Mutations in a minibinder against the UPF0303 protein Krad_4062

The target is the bacterial UPF0303 protein Krad_4062.

Target sequence: MDTDDLLARLTAEEADLVLDRFDEDDAWRLGSLLVQRARSRDLAVAVAIRRNGQRLFHAALPGSVADHDAWLQRKMNVVDRFGHASYLVGTRARRGGGEFDVDARVDPREFAAHGGAFPLRVRGVGVVGAVAVSGLPEADDHALVVEVLAEFLRG

Starting minibinder: NKRKKIFKKLKKLVKKAEKKSERIKRLWKRFKKYRKKFEKYFKKGEMSRGQGASFILSLHNSFKYAFRKAGLPFDLTLKEFKELFGEYGKLLR

Here is the predicted structure of the unmutated complex.
Amino acid sequence: MDTDDLLARLTAEEADLVLDRFDEDDAWRLGSLLVQRARSRDLAVAVAIRRNGQRLFHAALPGSVADHDAWLQRKMNVVDRFGHASYLVGTRARRGGGEFDVDARVDPREFAAHGGAFPLRVRGVGVVGAVAVSGLPEADDHALVVEVLAEFLRG
Amino acid sequence: NKRKKIFKKLKKLVKKAEKKSERIKRLWKRFKKYRKKFEKYFKKGEMSRGQGASFILSLHNSFKYAFRKAGLPFDLTLKEFKELFGEYGKLLR
Repeated sequence: MDTDDLLARLTAEEADLVLDRFDEDDAWRLGSLLVQRARSRDLAVAVAIRRNGQRLFHAALPGSVADHDAWLQRKMNVVDRFGHASYLVGTRARRGGGEFDVDARVDPREFAAHGGAFPLRVRGVGVVGAVAVSGLPEADDHALVVEVLAEFLRG
Repeated sequence: NKRKKIFKKLKKLVKKAEKKSERIKRLWKRFKKYRKKFEKYFKKGEMSRGQGASFILSLHNSFKYAFRKAGLPFDLTLKEFKELFGEYGKLLR
């Protein structure tokens, strides 16, 4: 898949996966579904949901490591700062031939523009937070989040 | 060589255990796929070096967890396990 095709797909995902609300009960349901899906596949990942600066959900699955927590925060910080999925932000930077942290003037210890964090966008409000997975290659982290969020919206 | 001997050691452990644990069987399949793709992840930018180090550690932890849950010993050390990734094993400490 070339970079332009990937960017088009990522943009379409953000336009499609929009919430009508996102409260604490929604965070528990989405986080639980994400954990359930990752566990059914024996994935060694960590999962987090954050809204308006508040941690609403966090789970570390067997095999995950402490560094995954740091990656979760850095990826979610990209969503909070730039209003887009960390995969989309990182892909844009790479297409331009630059380095994300230099071009965006951010501290790389606090920001990571790699796939795995996705905006919680509420219709009529905007981005209120992020849902994230860390522990797989970036495309796989991103795909898991998107798959589960899409399922969450259907039911 | 050393890497081949370690791989055979891991395979032997898994083959003895997989009848008792579907988790070990699935982990073995996933491990083989990721190990073959490991260099590609870096060349495509799908993994940073820090992510790679954590990924290797996470795979080793997954084997330790799976064998423990099955009630079976797992005596392949992290030092030995790192050898299965060649030069990328040095991404860890």

All structures and outcomes described here are computed by a predictive model, and none has been tested experimentally.

1. Mutating arginine 26 to tyrosine, in the binder's second helix, is computed to be highly unfavorable relative to the starting design, which remains the reference. Arg26 forms a salt bridge with Asp42 in a target loop. A neutral ring cannot replace that charge pairing, which may be why the mutant has no reliable placement on the target.

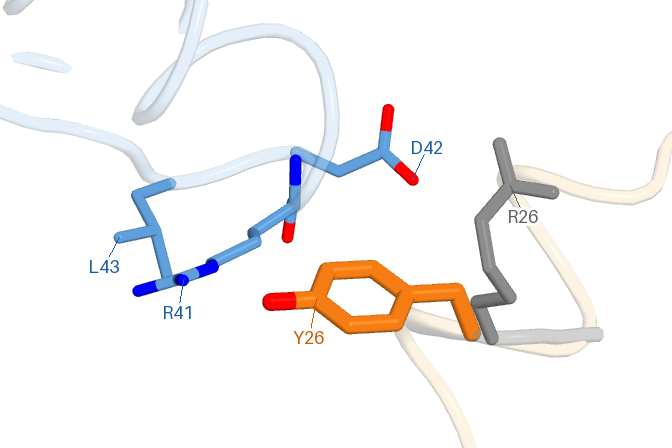
Arginine 26 to tyrosine (old side chain gray, new orange), overlaid on the earlier design's pose beside target Arg41, Asp42 and Leu43 (blue). Dashes in these pictures mark polar contacts in a single prediction; only those that persist from model to model count as bonds in the text.

2. With arginine 23 to histidine and arginine 30 to valine, both in the second helix, predicted binding is much weaker. In the reference, Arg23 lies against target Asp42 and forms a salt bridge with it, while Arg30 hydrogen-bonds to the backbone of target Arg41 and Asp42 and rests on Leu43. Both replacements are shorter and largely or wholly uncharged. The binding mode becomes uncertain, and the two effects cannot be separated.

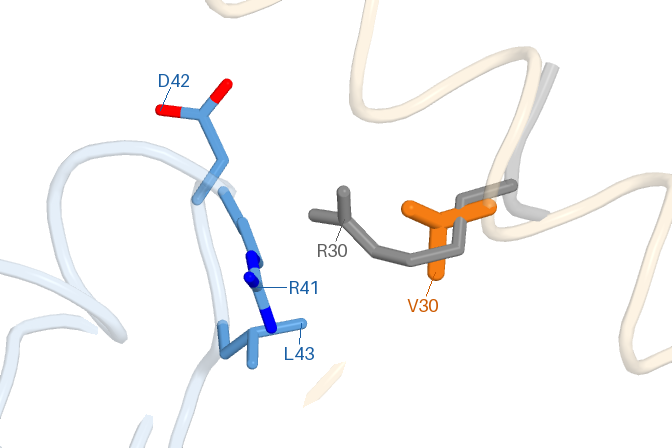
Arginine 30 to valine, with target Arg41, Asp42 and Leu43.

3. Arginine 30 to tyrosine ranks worse than the reference. The ring settles against target Leu136, giving up the arginine's backbone hydrogen bonds and its contact with Leu43. Binder Glu46 also loses its backbone hydrogen bond to target Glu138. The new nonpolar contact apparently cannot compensate.

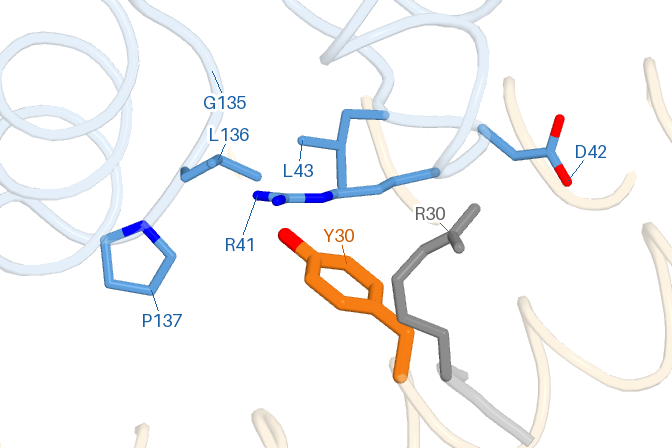
Arginine 30 to tyrosine, among target residues including Arg41, Asp42, Leu43 and Leu136.

4. The mutant carrying arginine 30 to tryptophan is a poorer predicted binder, and the model cannot place it with confidence. Taken with the valine and tyrosine mutants, this suggests that nonpolar bulk is no substitute for a long, flexible side chain that donates hydrogen bonds to the target backbone.

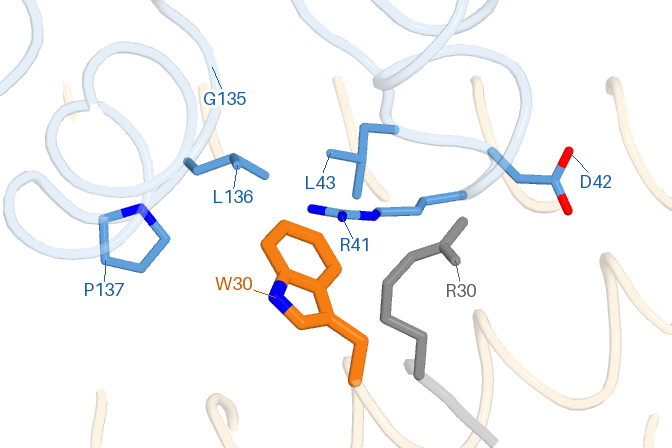
Arginine 30 to tryptophan, near target Arg41 to Leu43 and Gly135 to Pro137.

5. Serine 58 to leucine, in the binder's third helix, is predicted to be very harmful. The serine hydrogen-bonds to the backbone of target Gly63. Leucine has no hydroxyl and may be too large to sit so close to that loop, although the mutant's position is too uncertain to show a clash.

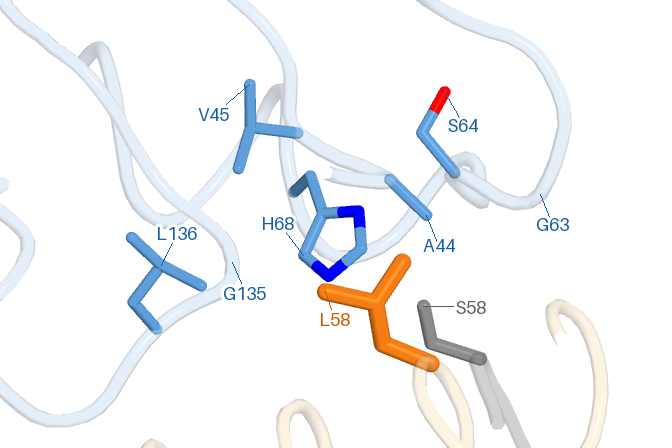
Serine 58 to leucine, with nearby target residues including Gly63, Ser64 and His68.

6. Combining arginine 23 to tyrosine with glycine 45 to valine gives much weaker predicted binding, and no dependable arrangement of the complex. Tyrosine cannot keep the salt bridge to target Asp42. Gly45, in the loop between the binder's second and third helices, only grazes target His114 and Glu138, but a branched residue could strain that turn. Either mutation might be responsible.

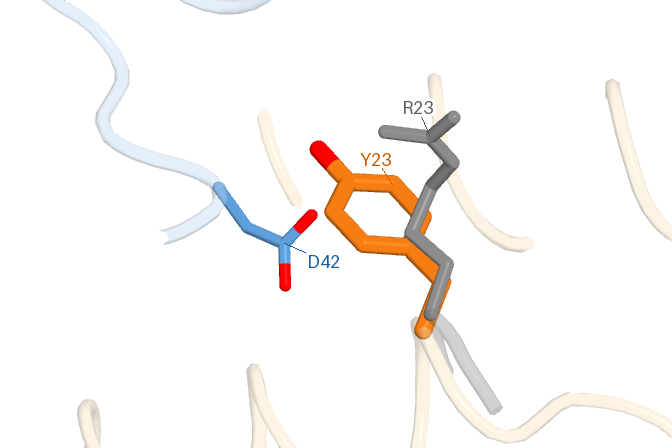
Arginine 23 to tyrosine, beside target Asp42.

7. Tyrosine 65 to isoleucine, in the third helix, is computed to be favorable, and this mutant becomes the reference. Both side chains lie against target Pro62, so a compact aliphatic group seems sufficient there. Elsewhere, the backbone of binder Gly45 gains a hydrogen bond to target Arg94, while the bonds from binder Glu46 to Glu138 and from binder Ser58 to Gly63 disappear. This exchange does not clearly explain the gain.

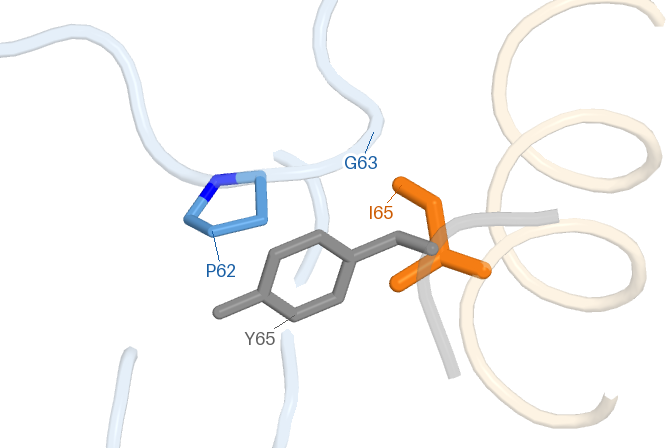
Tyrosine 65 to isoleucine, with target Pro62 and Gly63.

8. A mutant with arginine 23 to lysine and serine 48 to aspartate ranks worse than the new reference. Lys23 still touches target Asp42 but forms no salt bridge, despite its positive charge. In the binder loop, Asp48 presses against target Trp71, which the serine only brushed, and Gly45 loses its bond to target Arg94. The lost bridge and an acid placed against an aromatic ring are both plausible costs.

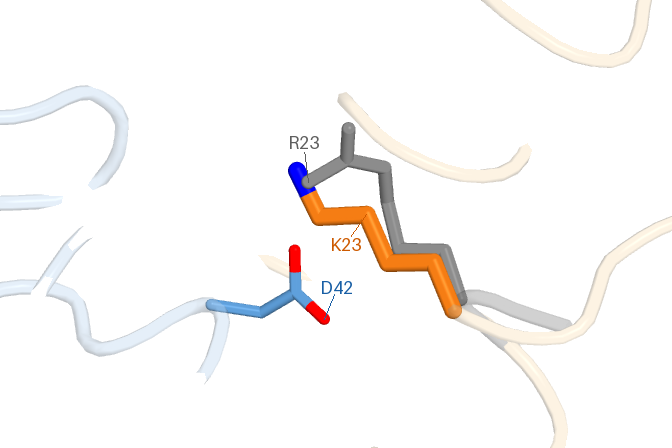
Arginine 23 to lysine, beside target Asp42.

9. Glutamine 51 to glutamate, early in the third helix, is predicted to be harmful. Glutamate keeps the contacts with target Trp71 and His114 and even adds a hydrogen bond to the histidine. It also brings a negative charge close to target Asp141, and that repulsion probably outweighs the new bond.

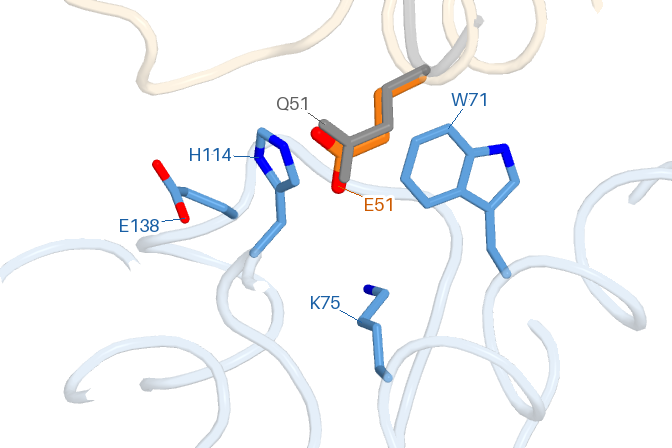
Glutamine 51 to glutamate, with target Trp71, Lys75, His114 and Glu138.

10. Arginine 3 to glutamate together with glutamate 46 to histidine yields a better predicted binder, and both mutations enter the reference. Position 3, in the first helix, makes no lasting contact with the target in either form. In the loop, His46 stays against target Glu138 and hydrogen-bonds to it, replacing an acid beside an acid with a possible donor. Binder Tyr34 also comes to rest on target Asp140. The histidine offers the more direct explanation, but neither mutation is tested alone.

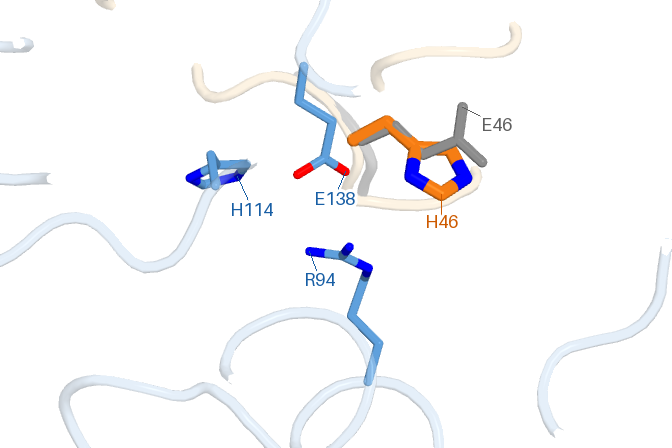
Glutamate 46 to histidine, with target Arg94, His114 and Glu138.

11. Arginine 26 to lysine ranks far worse. The salt bridge to target Asp42 is lost, and the lysine finds no stable partner. Since tyrosine is also unfavorable here, the site seems to need the reach and broad hydrogen-bonding group of arginine as well as its charge.

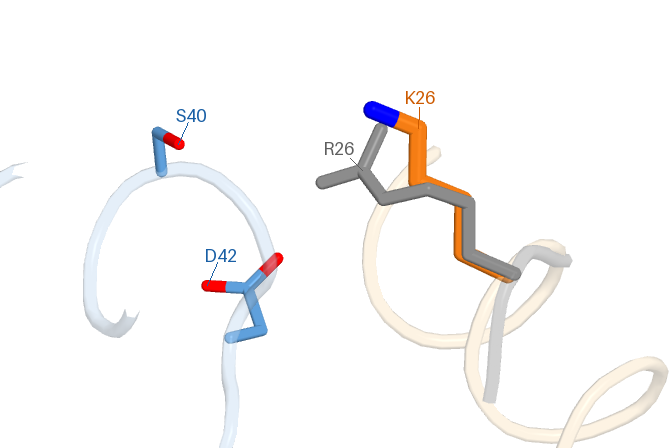
Arginine 26 to lysine, with target Ser40 and Asp42.

12. For phenylalanine 55 to leucine, in the third helix, predicted binding is stronger, and the mutation is carried forward. Phenylalanine touches target Leu136 and Pro137, whereas leucine touches only the proline. Binder Lys33 gains a salt bridge to target Asp140, against which Tyr34 no longer packs. The smaller side chain may let the helices settle into a better fit.

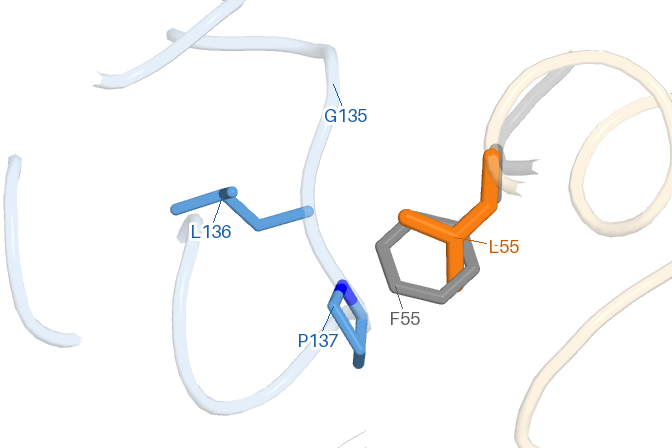
Phenylalanine 55 to leucine, with target Gly135, Leu136 and Pro137.

13. Asparagine 61 to aspartate, also in the third helix, is computed to be strongly unfavorable. Asn61 sits against target Gly63 and hydrogen-bonds to its backbone, while Asp61 makes only glancing contact with target Val65. Aspartate lacks the amide's hydrogen-bond donor, a likely cause. Binder Ser58 regains its bond to Gly63, evidently without making up the loss.

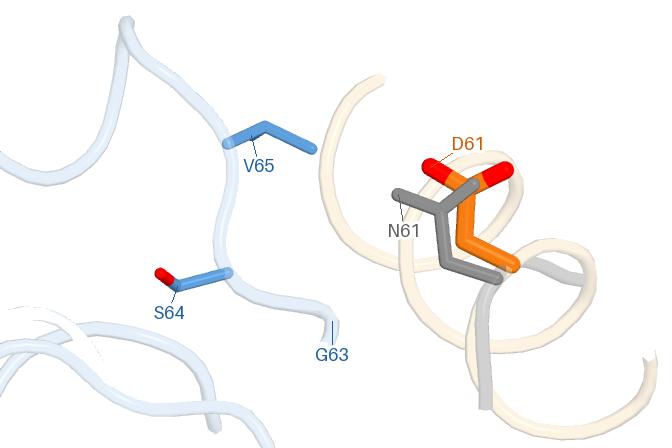
Asparagine 61 to aspartate, with target Gly63, Ser64 and Val65.

14. Tyrosine 34 to tryptophan, in the second helix, is predicted to be harmless but no improvement, so the reference keeps tyrosine. Both rings cover target Pro137 and hydrogen-bond to Asp140, and tryptophan also reaches Leu136. Binder Gln51 gains a hydrogen bond to target His114, while binder Lys33 loses its bridge to Asp140. The gains and losses appear to cancel.

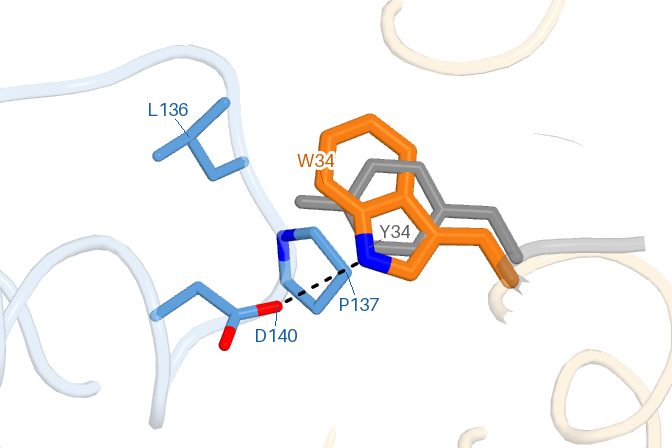
Tyrosine 34 to tryptophan, with target Leu136, Pro137 and Asp140.

15. Lysine 44 to glutamine, at the end of the second helix, combined with glutamine 51 to tryptophan makes a far poorer predicted binder. Position 44 loses a marginal contact with target Arg94. Trp51 keeps target Trp71, trades His114 for Pro137 and hydrogen-bonds to the backbone of Leu136. Meanwhile, binder Tyr41 leaves Pro137, and Gly45 loses its backbone bonds to target Arg94 and His114. The large ring may displace its neighbors, though a contribution from Gln44 cannot be excluded.

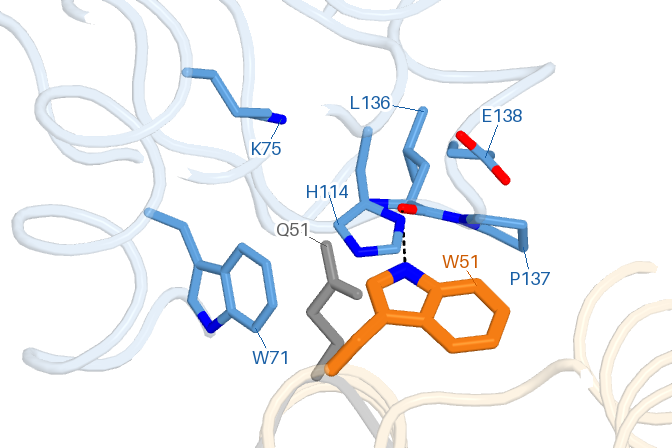
Glutamine 51 to tryptophan, among target residues including Trp71, His114, Leu136 and Pro137.

The best design is the mutant from paragraph 12, which carries arginine 3 to glutamate, glutamate 46 to histidine, phenylalanine 55 to leucine and tyrosine 65 to isoleucine. It ranks far better than the starting design, and its interface is predicted with confidence.

Final sequence: NKEKKIFKKLKKLVKKAEKKSERIKRLWKRFKKYRKKFEKYFKKGHMSRGQGASLILSLHNSFKIAFRKAGLPFDLTLKEFKELFGEYGKLLR

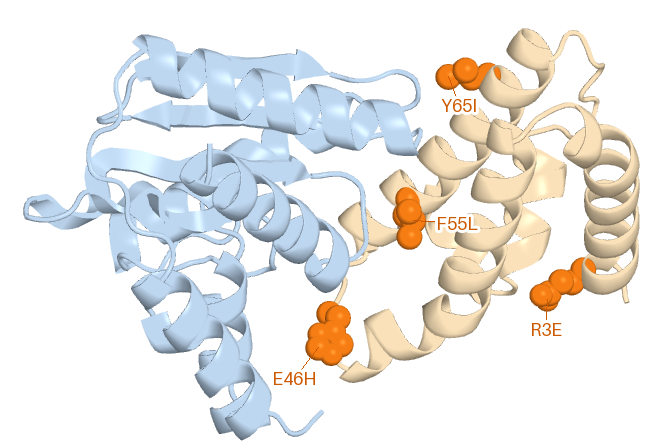
The final complex, with the target pale blue, the binder pale orange and side chains that differ from the start as orange spheres.

The predictions favor a binder that holds the target's Asp42 loop with arginines at positions 26 and 30, and probably 23, where the evidence comes only from double mutants. Along the target's Pro62 to Val65 loop, they favor a small residue at binder position 58, an amide at 61 and aliphatic packing from Ile65, alongside Leu57. Target Pro137 is covered by binder Leu55, Tyr41 and an aromatic hydrogen-bond donor at 34. Near the target's acidic Glu138, Asp140 and Asp141, neutral or positive partners are preferred, as with binder His46, Gln51 and Lys33, while the backbone of Gly45 bonds to target Arg94 and His114. The predictions argue against lysine or tyrosine at 26, aromatic rings at 30, acids at 51 or 61, and added bulk at 58 and possibly at 45 and 51.